Reading a minibinder interface on a Sinomonas YdhG-like protein

A phenylalanine on a helix of the target, with a leucine one turn away and a tryptophan nearby, marks the site for an 81-residue minibinder. The target is a YdhG-like domain-containing protein from Sinomonas, possibly just one domain of it. All structures and outcomes here are computed, and none has been tested experimentally.

Target sequence: MGSIEYGLGFTLDAIDDVELRQVQGAVLERLLDGKPMWLAAGQEGKGLTLFLNPSSQLVFKYSSAPIPDVDQRRVDVYRALIAKFGGIFINHGVVPDEDAMVDAVSEDLGTGGRAGDEGR

Starting binder: SPPIKELIYGVLKIEMGYITKEQAREFARKFREFKERLKERKSASFEFQGYKVEVIKRGDEVEFVIYDPNGKEVLREKRKR

Predicted complex (target, then binder):
């Protein structure tokens, strides 16, 4: 798990390294463009919001090396959110992998294509 | 262009502040059913946690809008199909 250090002594921790890489890409792009943003994080009724600007002291810390690759499609989502709302919310769940796995298994078990095509 | 499903989900996270695993499963299910309805229709909508997501196909474009529980528009976006 990775973290974001903000200023002196404040840390947002427990961030997935792959997710953190995409957040870093979008945040740095925004701040290098000279524009401020907010970065919010929350978990089950607790939350905080950081105000970031080009002068903010930020450290993106990863749990291992090498750091994950950029997935441009995911960075594009964050870019669009930053552009429209001025910031992003980060947590553990995007569309959850568990639901995607359940959907894939259900489609296989239903054999929709195979059963539907030939009555198997 | 950013993926529409993930963009909508990101907006909902911002609006709600946090989405539980159970709520995320609900979103995925509702979004899947919504996509199926759109295959045969010009427009469709679904509700998630009091928010309404609405999509209208207009020729080679699709327009989607998100409304909060009070009916206030929080996002409007057009995309090429």
């Amino acid at each position: 798990m990775g973290s974001i250090e903000y200023g002196l002594g404040f840390t947002l921790d427990a961030i997935d390294d792959v997710e953190l890489r995409q957040v870093q890409g979008a945040v740095l792009e925004r701040l290098l463009d000279g524009k401020p943003m907010w970065l919010a994080a929350g978990q089950e009724g607790k939350g905080l919001t950081l105000f970031l600007n080009p002068s903010s002291q930020l450290v993106f810390k990863y749990s291992s090396a090498p750091i994950p690759d950029v997935d441009q499609r995911r960075v594009d989502v964050y870019r669009a959110l930053i552009a429209k709302f001025g910031g992003i919310f980060i947590n553990h769940g995007v569309v959850p992998d568990e639901d995607a796995m359940v959907d894939a298994v259900s489609e296989d078990l239903g054999t929709g294509g195979r059963a539907g095509d030939e009555g198997r | 262009s950013p993926p529409i499903k993930e963009l909508i989900y990101g907006v909902l996270k911002i609006e709600m502040g946090y989405i539980t695993k159970e709520q995320a499963r609900e979103f995925a299910r509702k979004f899947r059913e919504f996509k199926e309805r759109l295959k045969e229709r010009k427009s469709a909508s679904f509700e998630f946690q009091g928010y309404k997501v609405e999509v209208i196909k207009r020729g080679d474009e699709v327009e989607f809008v998100i409304y909060d529980p009070n009916g206030k528009e929080v996002l409007r976006e057009k995309r090429k199909r």

That phenylalanine is the target's F85, initially met by the binder's V11, I14 and L75. Each trial mutates the best binder so far, called the reference.

Q: Is binding to the target worse or better with V11A, A24Q and K35Q?

A: Neither; predicted binding is about unchanged. The binder repositions, and A11 in its first helix keeps contact with target F85. In the second helix, Q24 trades alanine's contact with target P96 for a hydrogen bond to the backbone of D97, while Q35 newly grazes target E107 and D108. The added contacts bring no net gain, so the reference stays.

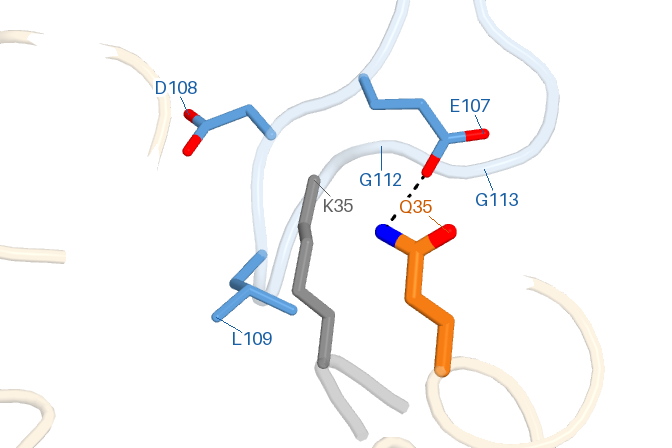
K35Q near target E107 and D108, with the old side chain gray, the new one orange and target residues blue. In every panel, a dashed line is a polar contact in that particular model; the text counts only contacts that most of the models share.

Q: How do V11I and I14N affect this binder compared with the reference?

A: It probably underperforms the reference, and no reliable placement emerges. V11 rests on target F85, and I14 on W38, L81 and F85. A polar asparagine likely suits that oily patch poorly, though the bulkier I11 may share the blame.

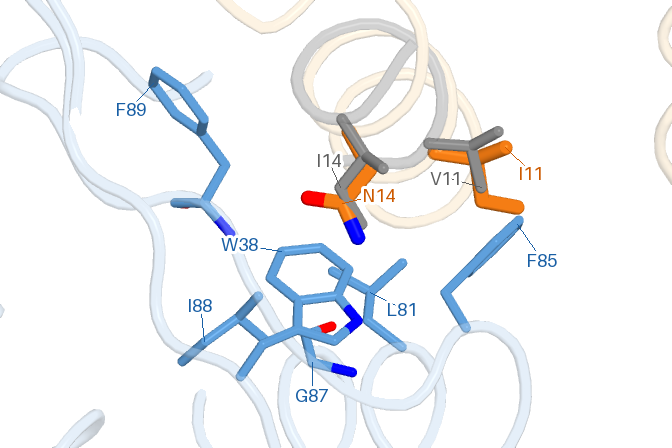
V11I and I14N overlaid on the earlier pose, near target W38, L81 and F85.

Q: Would the K21D variant be preferred over the reference for engaging the target?

A: No; neither is predicted to bind better. K21, in the second helix, has no lasting target contact, and D21 only brushes target H92. As the binder moves, its E6 reaches target R74, while its R32 loses a salt bridge to target D103, changes that may offset each other.

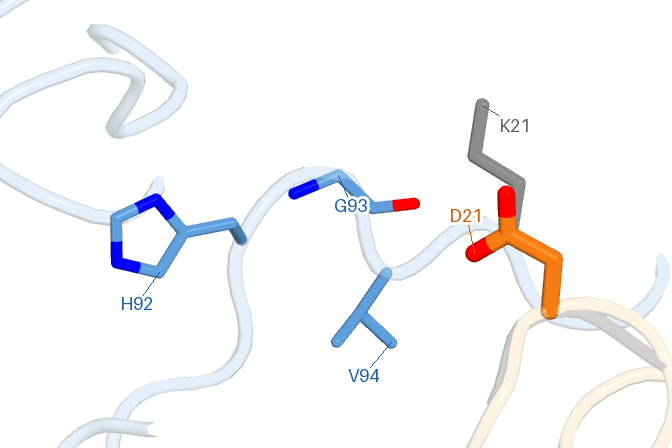
K21D near target H92, G93 and V94, with the old binder overlaid on the new pose.

Q: True or false: E6Q, Y18V and E26M make this a weaker binder.

A: True, it is predicted to be far weaker, with no dependable bound arrangement. E6 only skims target V77 and E26 makes no regular contact, but the loop residue Y18 lies against target Q43 and E44. Losing the tyrosine's reach is a plausible cause, though it is not isolated.

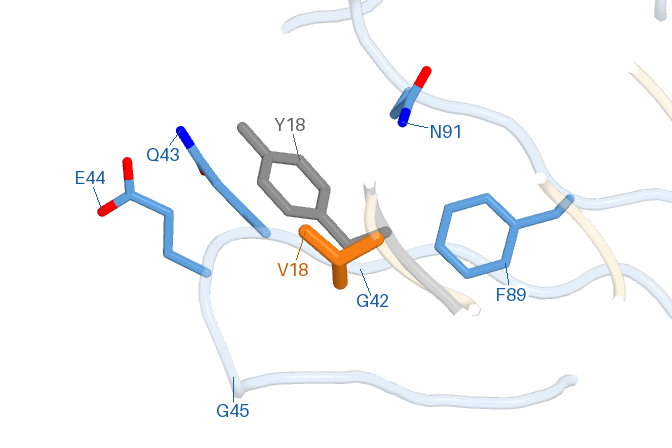
Y18V overlaid on the earlier pose, near target Q43 and E44.

Q: What consequence do V11A, M16L and A24Q have for binding?

A: Predicted binding becomes stronger, and all three are carried forward. In a shifted pose, A11 still meets target F85, and Q24 lightly touches target P96, D97 and A100. Position 16, in the first helix, engages the target neither before nor after. The first trial shares two of these mutations, so having M16L instead of K35Q seems to matter, but the contacts do not show why.

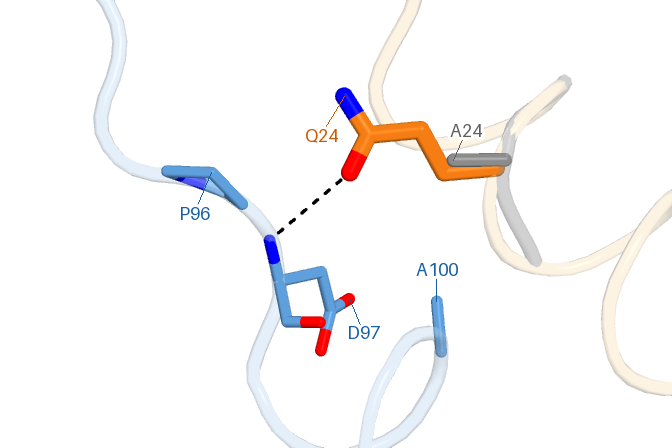
A24Q near target P96, D97 and A100, with the old binder overlaid on the new pose.

Q: Is binding worse or better with E77I?

A: Far worse in the prediction, which no longer settles on a pose. The binder's E77, on its fourth strand, forms a salt bridge with target K84. Isoleucine cannot pair with that positive charge, which likely explains the drop.

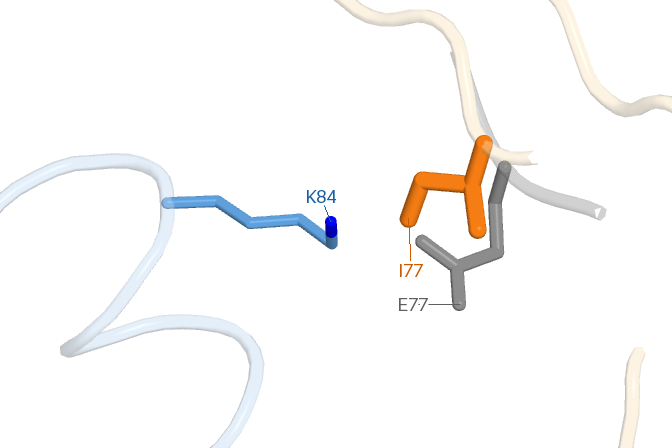
E77I overlaid on the earlier pose, beside target K84.

Q: How does F34M affect this binder compared with the reference?

A: It probably matches the reference, which stays. F34, in the second helix, grazes target L109, and M34 loses that touch. The binder moves, its L7 gaining target V77 and its V55 leaving L109. The aromatic ring appears dispensable.

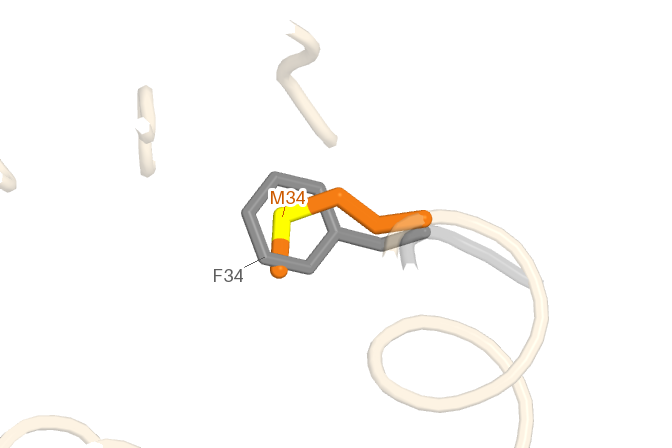
F34M, with the old binder overlaid on the new pose and no target residue close enough to draw.

Q: Would the G10F variant be preferred over the reference?

A: No, the reference is predicted to bind far better, and the variant's placement is uncertain. G10, in the first helix, just reaches target L81. Glycine presumably lets the helix approach closely, leaving no room for a ring even among hydrophobic neighbours.

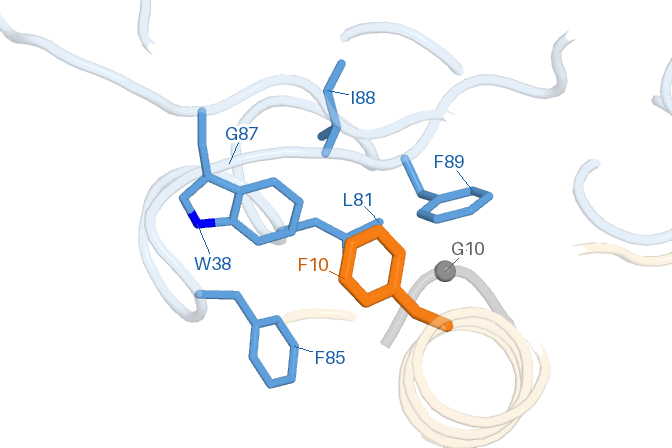
G10F near target W38, L81 and F85.

Q: True or false: F64Y makes this a weaker binder.

A: False, it is predicted to be stronger and becomes the reference. F64, on the third strand, has no persistent target contact, whereas tyrosine's extra hydroxyl comes with a light touch on target L109 and G110. The binder's I4 and V55 both lose L109, so the contacts do not readily explain the gain.

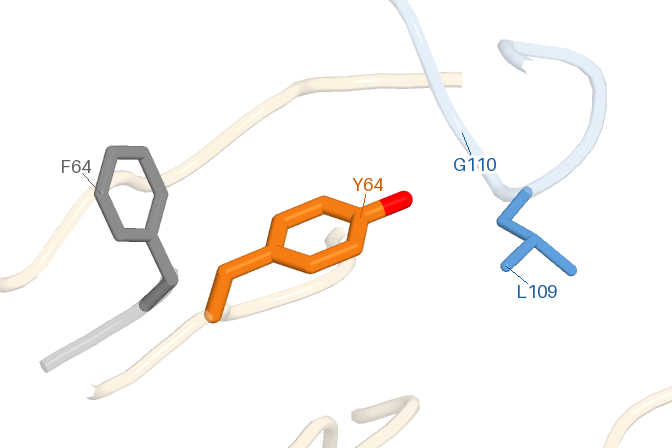
F64Y near target L109 and G110.

Q: What consequence does L75S have for binding?

A: Predicted binding becomes far weaker, and no convincing complex forms. L75, on the fourth strand, nestles against target K84 and F85. Small, polar serine probably cannot cover the lysine's hydrocarbon stem and the aromatic ring as leucine does.

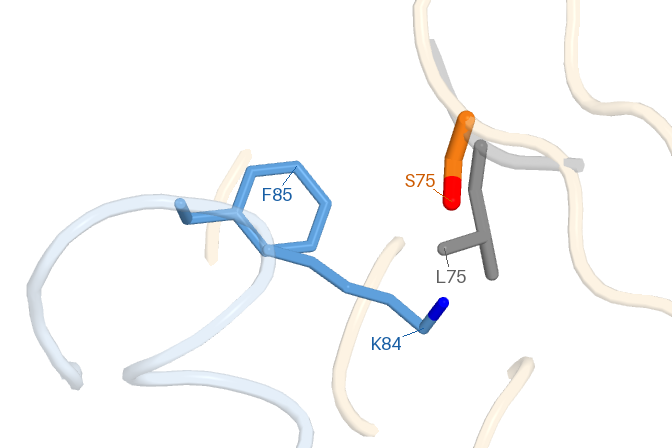
L75S overlaid on the earlier pose, near target K84 and F85.

Q: Is binding worse or better with L7M, L38R and Y64Q?

A: Far worse, as modelled. In the first helix, M7 extends leucine's contact with target L81 to V77 and A80, but R38 in the second helix and Q64 both lose target L109. The shifted binder gains a salt bridge from its E6 to target R74, while its V74 leaves target F85 and its L75 leaves K84. Those losses may outweigh the gains, though no single mutation can be blamed.

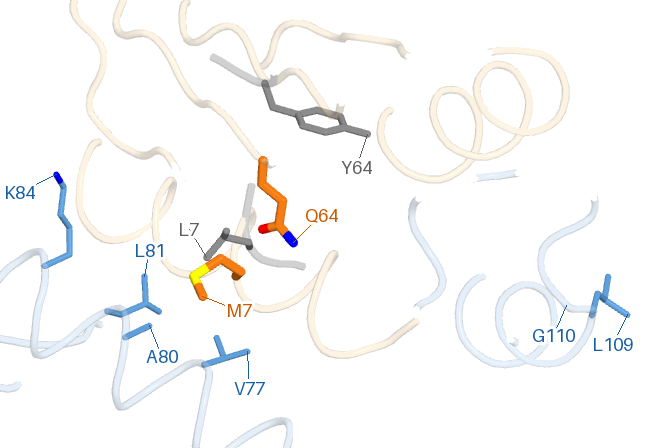
L7M and Y64Q with target V77, A80, L81 and L109.

Q: How does Y64S affect this binder compared with the reference?

A: It probably matches the reference, so Y64 stays. Serine gives up the light touch on target L109 and G110, suggesting that it is not essential. The binder resettles, with its L7 gaining target V77, its P2 losing D76 and V77, and its I14 losing L81.

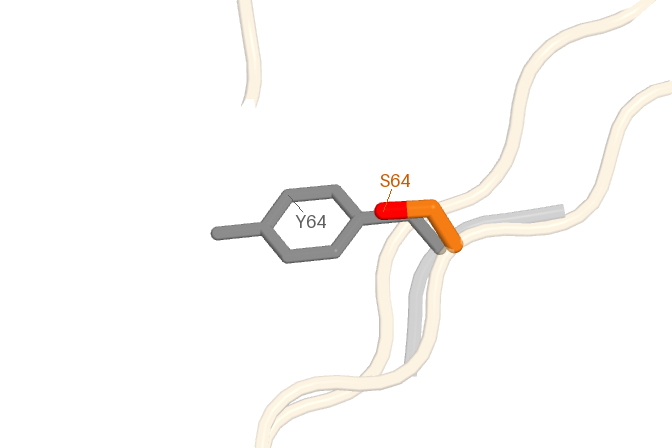
Y64S, with the old binder overlaid on the new pose and no target residue close enough to draw.

Q: Would the P3D variant be preferred over the reference?

A: Yes, it is predicted to bind better, and D3 is kept. P3, in the opening loop, leans on target R73 and V77, while D3 only skims V77 in an adjusted pose. A negative charge can stabilize the start of a helix, but that is conjecture, and the contacts leave the gain unexplained.

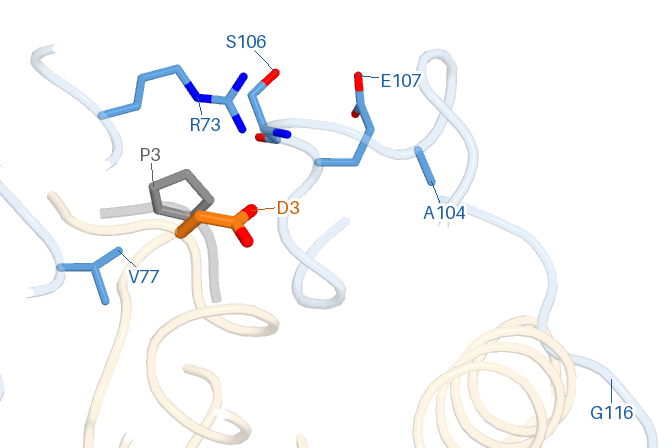
P3D near target R73 and V77.

Q: True or false: A11F and R37I make this a weaker binder.

A: True, predicted binding weakens. F11 meets target F85 as alanine does, and position 37, in the second helix, stays clear of the target. The binder shifts, bringing its I14 to target I88 and its Y18 to V94. The ring may crowd the interface, although R37I could contribute.

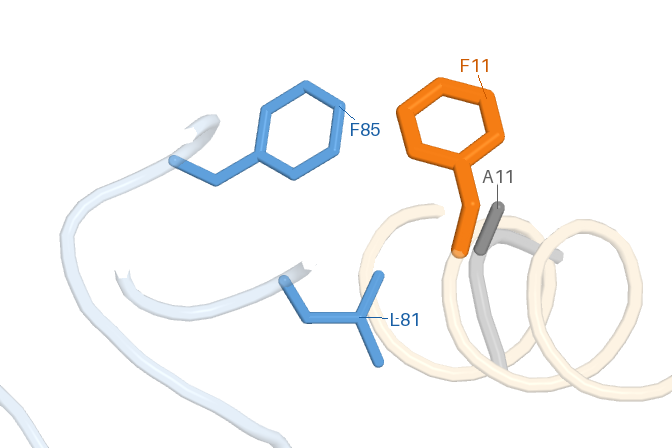
A11F near target L81 and F85.

Q: What consequence do F34M and K35Q together have for binding?

A: Predicted binding becomes stronger, and both join the reference. Neither position holds a target contact before or after, but the binder readjusts and its I14 gains target I88. The benefit is likely indirect and dependent on context, since each mutation appears earlier in a variant that only ties.

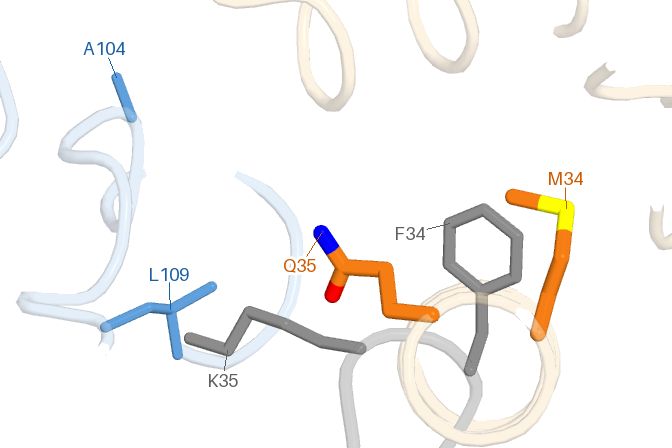
F34M and K35Q with target A104 and L109.

Q: Is binding worse or better with A11V?

A: Far worse, by prediction, so alanine stays. Both side chains touch target F85, but with valine the binder's V74 loses its own contact with that ring. The branched side chain probably keeps the neighbouring strand from closing in.

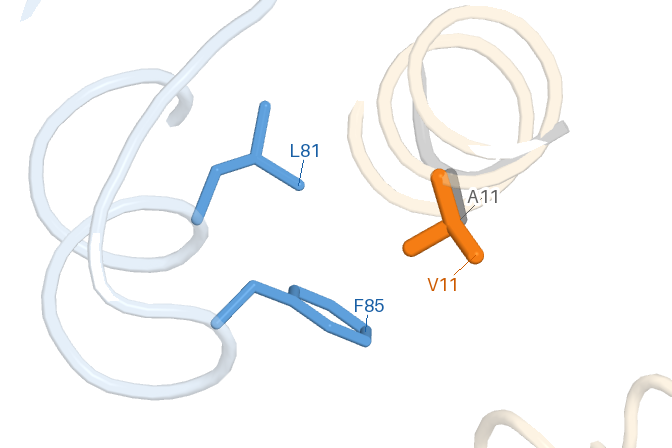
A11V near target L81 and F85.

The best design overall carries P3D, V11A, M16L, A24Q, F34M, K35Q and F64Y. It is predicted to bind far better than the start, with a confidently modelled interface.

Final binder: SPDIKELIYGALKIELGYITKEQQREFARKFREMQERLKERKSASFEFQGYKVEVIKRGDEVEYVIYDPNGKEVLREKRKR

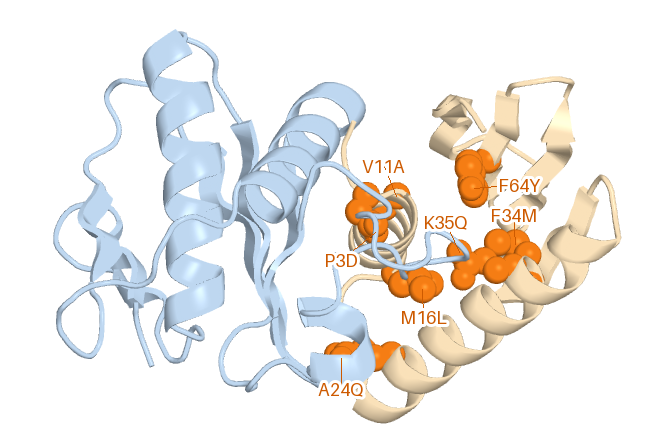
The final complex, with the target pale blue, the binder pale orange and side chains that differ from the start as orange spheres.

The predictions favor a close hydrophobic fit around target L81 and F85. On the binder, that means glycine at 10 and alanine at 11, surrounded by larger nonpolar side chains: L7 on L81, I14 across W38, L81, F85 and I88, and V74 and L75 on F85. They also favor an acidic residue at binder position 77 to pair with target K84. Single mutations support G10, A11, L75 and E77 directly, while the case for I14 rests on its contacts and a double mutant.

At the rim, the modelled binder sets Y18 against target Q43 and E44, Q24 and R25 against D97, and P2 against D76, V77 and A80, though none of these is tested alone. The predictions disfavor bulk at binder positions 10 and 11, polar replacements in the hydrophobic patch and loss of the salt bridge to target K84, and extra contacts at the edge do not reliably compensate for a disturbed centre.